The target was a EutP/PduV family microcompartment system protein from Enterococcus malodoratus, or possibly one domain of it.

Target sequence: MRRHIMIMGPANSGKSTAANWLNETNRTLKKTQDTIYGKYTIDTPSAYLENDWMYRYLFSISQTAGRLLCLVDGKRTTNLYPPNFVKAFNCPAVGLIKSPDTEDEKRIAIEYLKAAGVDEWYVFDLKDEKLKTMKDQWIAELGGKDEVYH

Starting sequence of the 80-residue minibinder: SMTEEDKFLLSVINNLIELAQEKGEKEVEKILKDAKKELLKNPGKAAEKVAEKLEKELPPKMKQASKDMKGGVKYYKENQ

Here is the predicted structure of the unmutated complex.
């Protein structure tokens, strides 16, 4: 069963904020080189893409993930993701763009996500009601046994 | 039958065996296949010990994968 959203992104792209947001926790998450599991999330370090064994490990766990969440820092000009990166994985991908202050910053972040093969994205704004609706939908897609009886 | 930590570890081991075969890494392939055999022989009982053994036996280039297999086994055992 697909129980997790797999979170990827460079340092300071908002991975810990996204993990807390999806898991509905308020924890201080320390930087680590390790994969971190939460109730609904798998946090993966970006350095894993530099090693075939770690890439194959990511591929293994992504087959049980319901979605990839690809973070981009809207204030950074560098692209983390190889071209068509997400096309190697067997689940849909979505992008979150942290703190784009200008339309140019937002456009550049979108270009990076598109080059990685990501076709859907949102600005990472916790007060955006559309994003809250999407969060609930992504989590609901994970739980096959979350039935409510009246 | 197989626990969630067994299923997790078996999935990762199978994919790493495939990569070892693609790369011609015969010693790594043997280590992983022996681990797979032990896991399947002892369902529900072996996942942590197998993950610890892999961490000790796999080469340094796979250190992070070994560490993550151990972490994943712990996670799935504690979060059935």
């Amino acid at each position: 069963m697909r129980r997790h959203i797999m979170i990827m992104g460079p340092a300071n792209s908002g991975k810990s904020t996204a993990a807390n947001w999806l898991n509905e926790t308020n924890r201080t998450l320390k930087k680590t080189q390790d994969t971190i599991y939460g109730k609904y999330t798998i946090d993966t370090p970006s350095a894993y893409l530099e090693n075939d064994w770690m890439y194959r490990y990511l591929f293994s766990i992504s087959q049980t993930a319901g979605r990839l969440l690809c973070l981009v820092d809207g204030k950074r000009t560098t692209n983390l993701y190889p071209p068509n990166f997400v096309k190697a994985f067997n689940c849909p991908a979505v992008g979150l763009i942290k703190s784009p202050d200008t339309e140019d910053e937002k456009r550049i972040a979108i270009e990076y996500l598109k080059a990685a093969g990501v076709d859907e994205w949102y600005v990472f704004d916790l007060k955006d009601e559309k994003l809250k609706t999407m969060k609930d939908q992504w989590i609901a897609e994970l739980g096959g046994k979350d039935e409510v009886y009246h | 039958s197989m626990t969630e930590e067994d299923k997790f570890l078996l999935s990762v081991i199978n994919n790493l065996i495939e990569l070892a075969q693609e790369k011609g890494e015969k010693e790594v392939e043997k280590i992983l296949k022996d681990a797979k055999k032990e896991l399947l022989k002892n369902p529900g009982k072996a996942a942590e010990k197998v993950a610890e053994k892999l961490e000790k036996e796999l080469p340094p280039k796979m250190k992070q994968a070994s560490k993550d297999m151990k972490g994943g086994v712990k996670y799935y055992k504690e979060n059935q």

The site was a largely helical stretch of the target from A47 to T64, mixing aromatic Y48, W53 and Y57 with charged D52 and R56. Beside it lay the target's R3 and H4, and a loop bearing D34, T35 and Y37. The binder met this surface mainly through helices 1 and 4.

All structures and binding effects here were computed from modelled interfaces rather than measured. Each trial edited the template, meaning the best design so far, and was compared with it.

The first trial changed V to T at position 12, in helix 1, and the modelled interface deteriorated sharply. Valine had rested against the target's Y57 and S60, whereas the variant could not be placed reliably. Threonine is similar in size but swaps a methyl for a hydroxyl, which suggested that this spot needed a nonpolar surface.

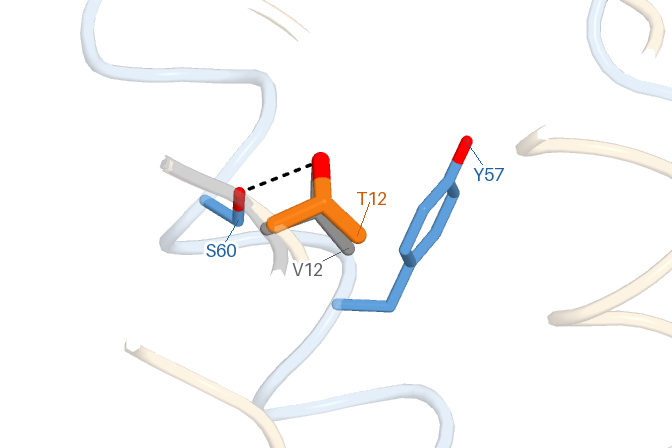
V to T at position 12 near the target's Y57 and S60, with the old side chain gray, the new one orange and target residues blue. Dashes in these pictures mark polar contacts in a single prediction; the text follows the consensus of the predictions, so the two can differ.

Changing Y to A at position 75, in helix 4, gave a poorer predicted binder. Tyrosine had hydrogen-bonded to the target's H4 and lain against both H4 and Y37. No dependable pose emerged, but alanine has neither the ring nor the hydroxyl for those contacts.

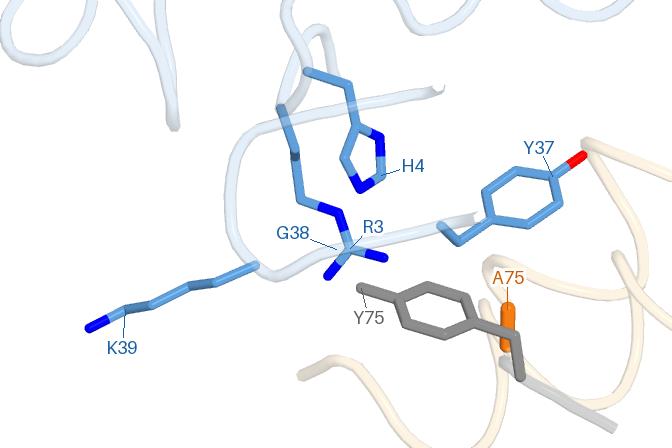
Y to A at position 75, with the target's H4 and Y37.

The edit L to R at position 19, in helix 1, was expected to hurt binding. Like leucine, arginine touched the target's D52, W53 and R56, and it added a salt bridge and a backbone hydrogen bond with D52. However, it also brought positive charge close to R56, a repulsion that may have outweighed those gains.

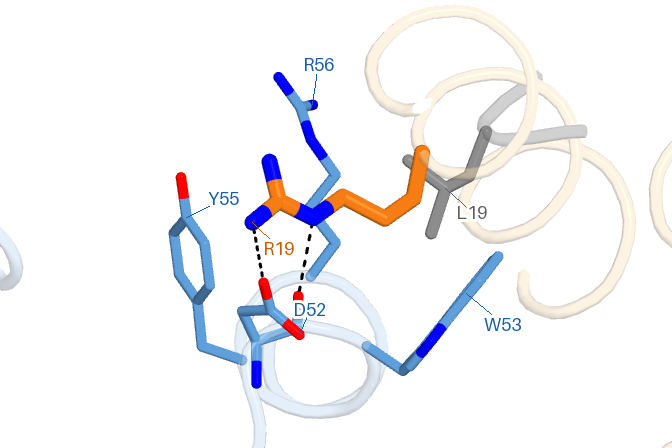
L to R at position 19, beside the target's D52, W53 and R56.

With G to L at position 72, in helix 4, the design was predicted to bind worse. Glycine had only grazed the target's Y37, while leucine packed against it and made a backbone hydrogen bond. The binder's Y76 lost its own contact with Y37, so leucine may have displaced a useful neighbour.

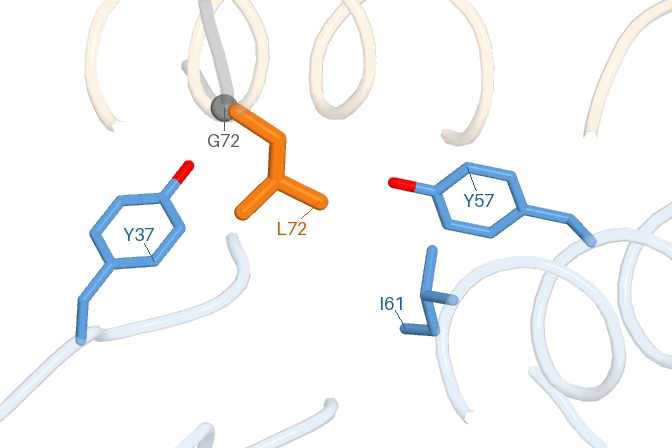
G to L at position 72, with the target's Y37, Y57 and I61.

Next, Y to K at position 75 was predicted to impair binding. The complex could not be modelled with confidence, leaving lysine's contacts unknown. A flexible, charged chain was probably a poor substitute for a flat ring against the target's H4 and Y37.

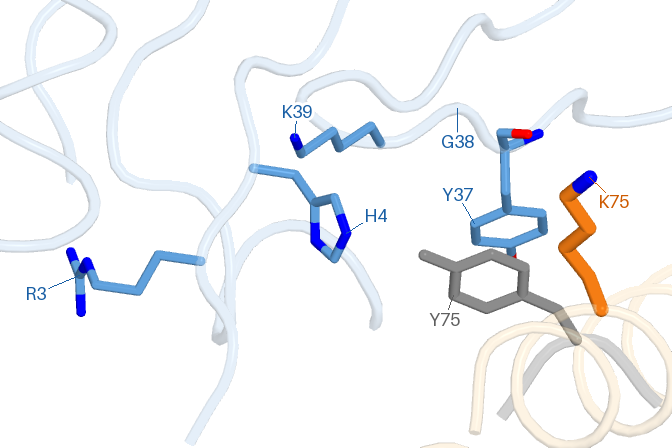
Y to K at position 75, near the target's R3, H4, Y37 and K39.

The edit D to L at position 68, in helix 4, produced a much poorer predicted binder, with no reliable pose. Although aspartate sat near the target's like-charged D34, it had hydrogen-bonded to T35 and Y48. Leucine's side chain cannot form such bonds, and their loss plausibly cost more than removing the repulsion saved.

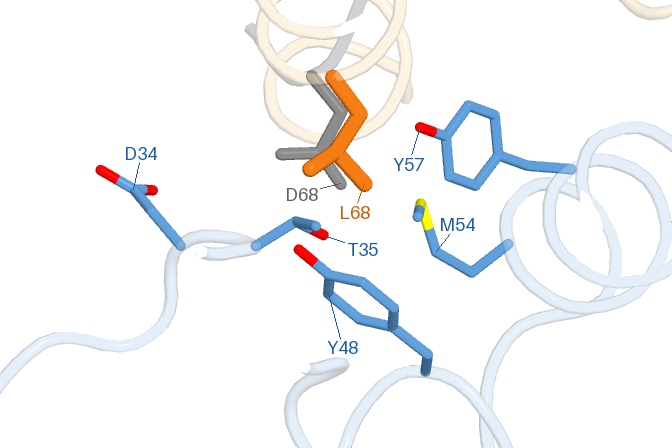
D to L at position 68, among the target's D34, T35, Y48 and Y57.

With L to F at position 16, in helix 1, the modelled interface improved greatly. Leucine had contacted only the target's R56, but phenylalanine reached W53 and Y57 as well, probably filling space between these aromatic residues. Along the same helix, the binder's F8 gained contact with the target's Y57, and the binder's S11 and V12 formed hydrogen bonds with the target's S60. This design replaced the starting sequence as the template.

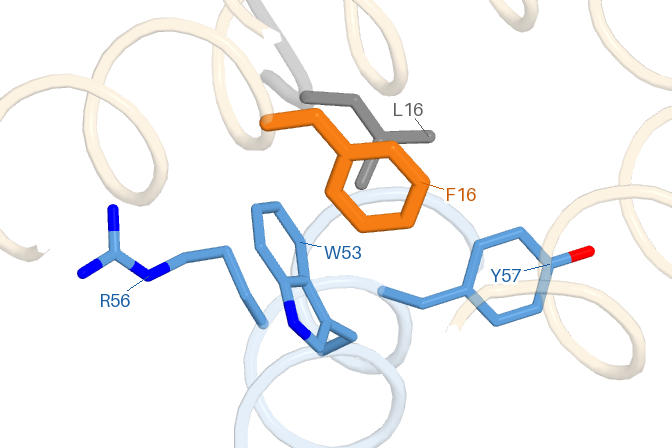
L to F at position 16, with the target's W53, R56 and Y57.

On that template, G to I at position 72 was expected to help greatly. Where glycine had hardly met the target, isoleucine nestled against its T35, Y37 and I61. The binder's A65, D68 and M69 also made new contacts with the target's Y57. Isoleucine branches closer to the backbone than leucine and may have fitted better, although leucine had been tried on a different template. The edit was carried forward alongside F16.

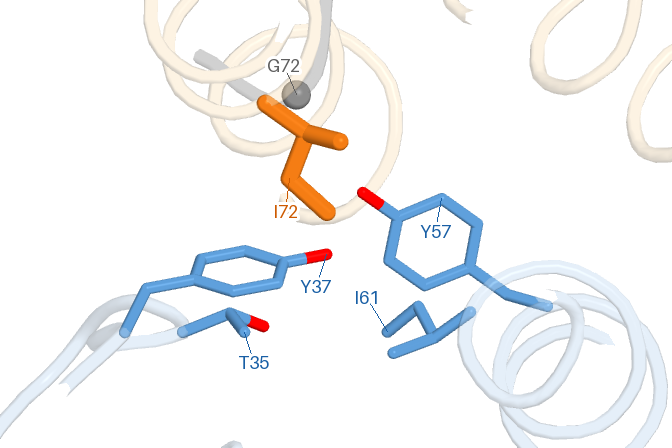
G to I at position 72, among the target's T35, Y37, Y57 and I61.

After Y to V at position 75, the design was predicted to bind far worse. Valine still touched the target's Y37 but lost both the packing and the hydrogen bond with H4. Together with the alanine and lysine results, this suggested a need for tyrosine's combination of ring, reach and hydroxyl.

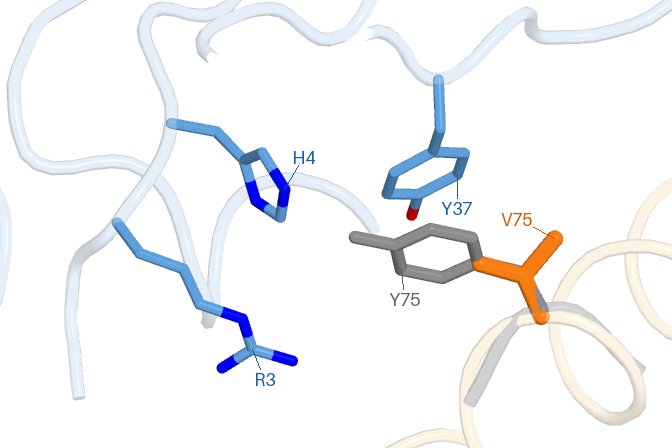
Y to V at position 75, beside the target's R3, H4 and Y37.

Changing K to Q at position 7, in helix 1, left predicted binding about the same. Both side chains merely brushed the target's Q63, so this position probably contributed little. The template kept its lysine.

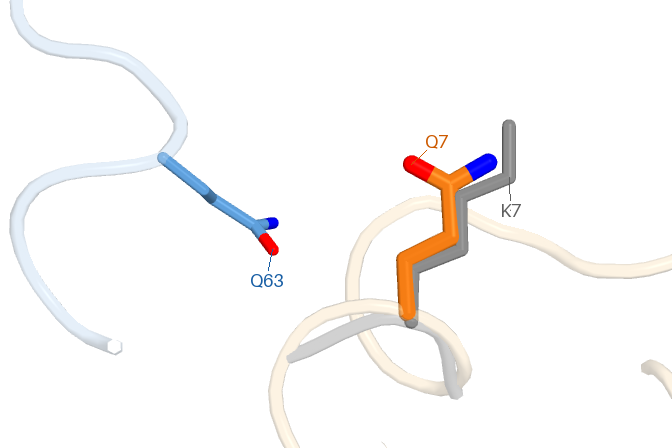
K to Q at position 7, near the target's Q63.

The edit Y to D at position 76, in helix 4, was predicted to impair binding severely. In the template, tyrosine hydrogen-bonded to the target's Q63 and leaned on T64. Aspartate, probably too short to reach, made no consistent contact. A salt bridge between the binder's E4 and the target's R3 also disappeared.

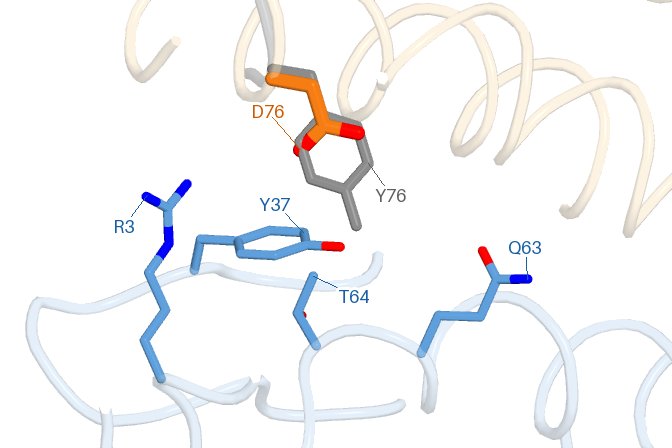
Y to D at position 76, with the target's R3, Y37, Q63 and T64.

The modelled interface deteriorated with F to L at position 8, in helix 1. Phenylalanine had covered the target's Y57, S60 and I61, whereas leucine lay against I61, Q63 and T64. The binder's S11 and V12 lost hydrogen bonds with the target's S60, suggesting that the ring helped seat this part of the helix.

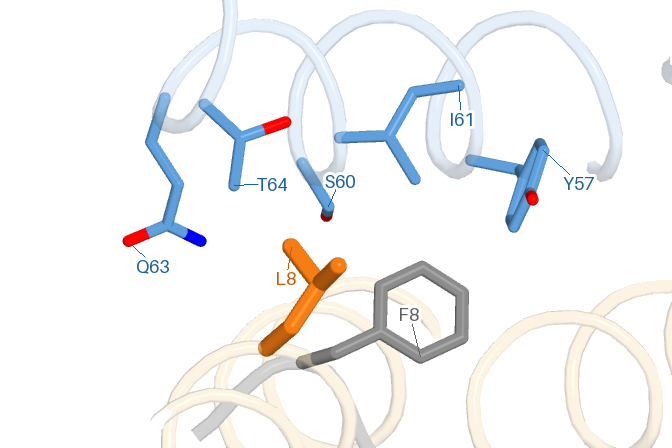
F to L at position 8, among the target's Y57, S60, I61, Q63 and T64.

Changing K to Y at position 23, in helix 1, made a poorer predicted binder. Both residues touched the target's W53, but lysine's salt bridge with D52 became a hydrogen bond from a neutral side chain. The positive charge therefore seemed more useful here than an added ring.

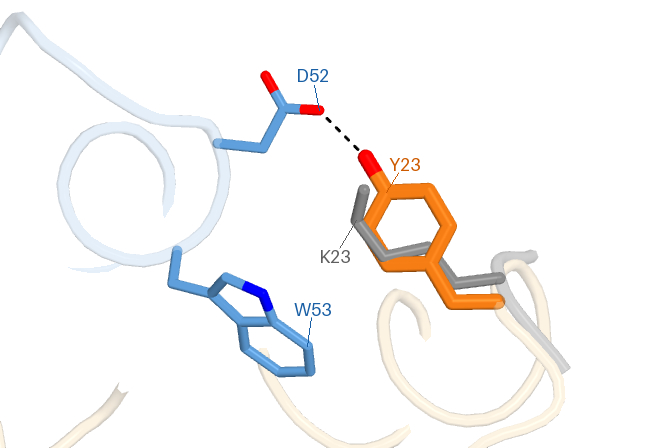
K to Y at position 23, beside the target's D52 and W53.

The edit E to N at position 18, also in helix 1, was expected to hurt. Glutamate had formed a salt bridge with the target's R56, which the shorter, uncharged asparagine scarcely reached. Losing that charge pair was the likely cost.

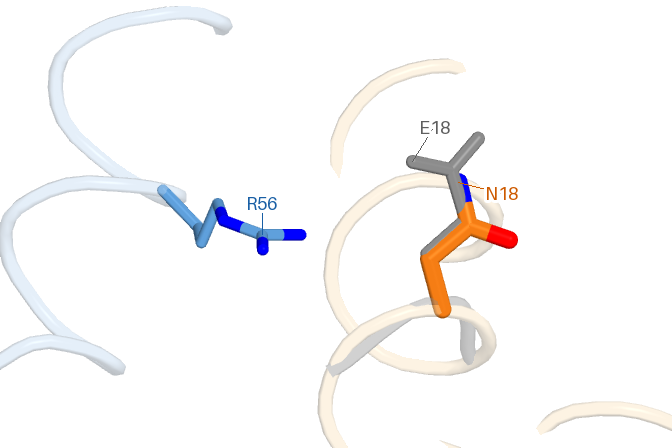
E to N at position 18, near the target's R56.

With F to Q at position 8, the design was predicted to bind much worse. Glutamine only skimmed the target's S60, I61, Q63 and T64, and the binder's S11 lost its hold on the target's S60. Leucine had at least retained nonpolar packing, which may explain its smaller penalty.

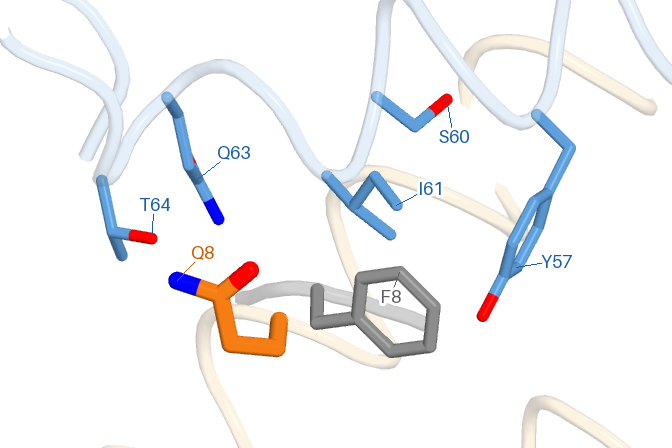
F to Q at position 8, with the target's Y57, S60, I61, Q63 and T64.

Next came A to L at position 20, in helix 1, and the modelled interface deteriorated markedly. Alanine had lightly touched the target's W53, while leucine found no lasting contact. The binder's F16 also came away from the target's W53 and R56, so the extra bulk may have disturbed neighbouring packing.

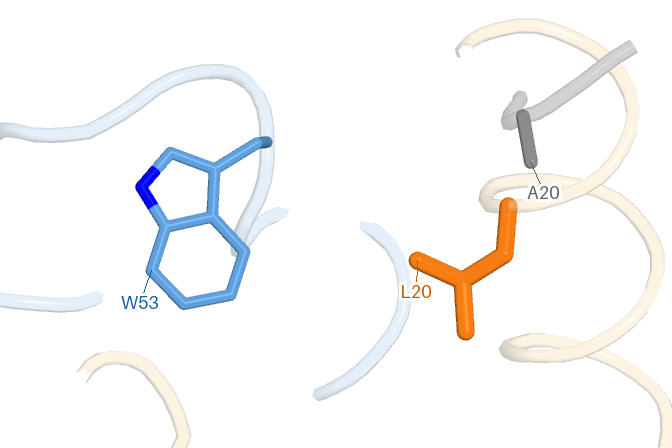
A to L at position 20, beside the target's W53.

The edit A to L at position 65, in helix 4, made little difference to predicted binding and was not kept. Leucine retained alanine's contacts with the target's M54 and Y57 and added Y48 and W53, while the binder's L19 lost contact with the target's R56. The contacts did not clearly explain why the broader packing brought no benefit.

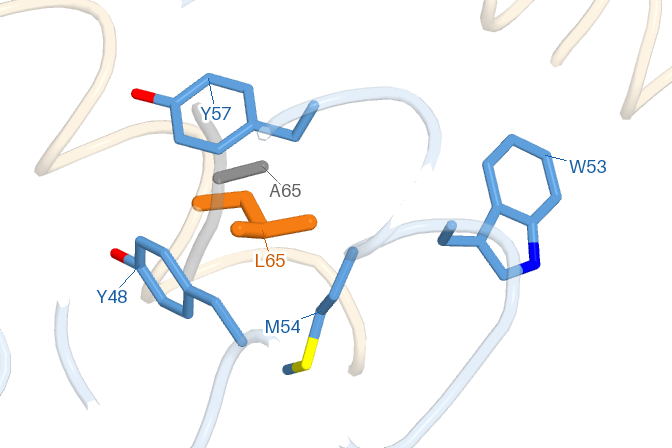
A to L at position 65, among the target's Y48, W53, M54 and Y57.

Changing Q to N at position 64, in helix 4, was predicted to be roughly neutral. Both amides rested against the target's Y48, so the shorter chain apparently sufficed. The template remained unchanged.

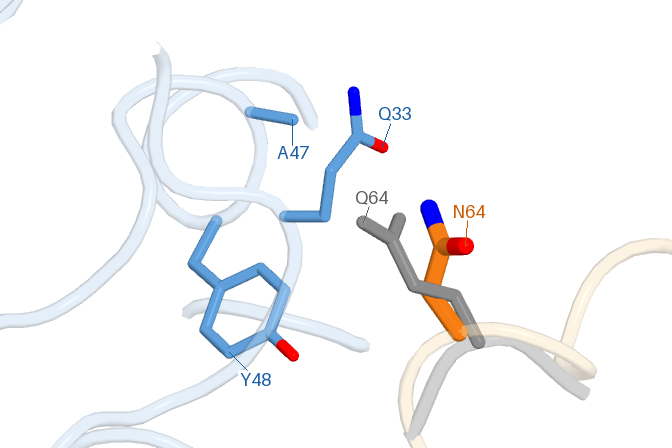
Q to N at position 64, near the target's Q33, A47 and Y48.

The edit I to Y at position 72 yielded a far poorer predicted binder. Tyrosine kept contact with the target's Y37, reached H4 and I42, and hydrogen-bonded to T64, but gave up T35 and I61. The binder's E4 and S11 also lost contacts with the target's R3 and S60, respectively. The ring may have been too large for the space isoleucine occupied.

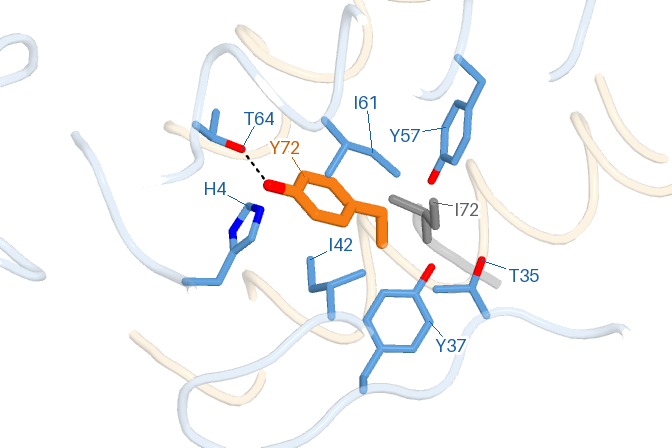
I to Y at position 72, with the target's H4, T35, Y37, I42, I61 and T64.

The best design thus carried two edits, L to F at position 16 and G to I at position 72. It was predicted to bind far better than the starting design, and its interface was modelled with confidence.

Final sequence: SMTEEDKFLLSVINNFIELAQEKGEKEVEKILKDAKKELLKNPGKAAEKVAEKLEKELPPKMKQASKDMKGIVKYYKENQ

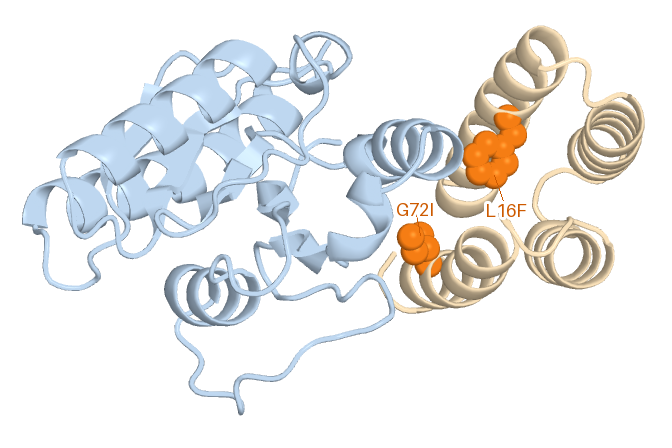
The final complex, with the target pale blue, the binder pale orange and the binder's edited F16 and I72 side chains as orange spheres.

Overall, the predictions favored well-fitted nonpolar side chains against the target's aromatic surface. On helix 1, these were phenylalanines at positions 8 and 16 and valine at 12, gathered around the target's Y57. On helix 4, they favored isoleucine at 72 against the target's T35, Y37 and I61, with tyrosines at 75 and 76 supplying both packing and hydrogen bonds. They also favored keeping the binder's E18 and K23 opposite the target's R56 and D52, and aspartate at 68 for its hydrogen bonds. Binder positions 7, 64 and 65 tolerated the edits tried. The predictions argued against polar replacements at 8 or 12, positive charge at 19, added bulk at 20, leucine or tyrosine at 72, and removing the rings at 8, 75 or 76.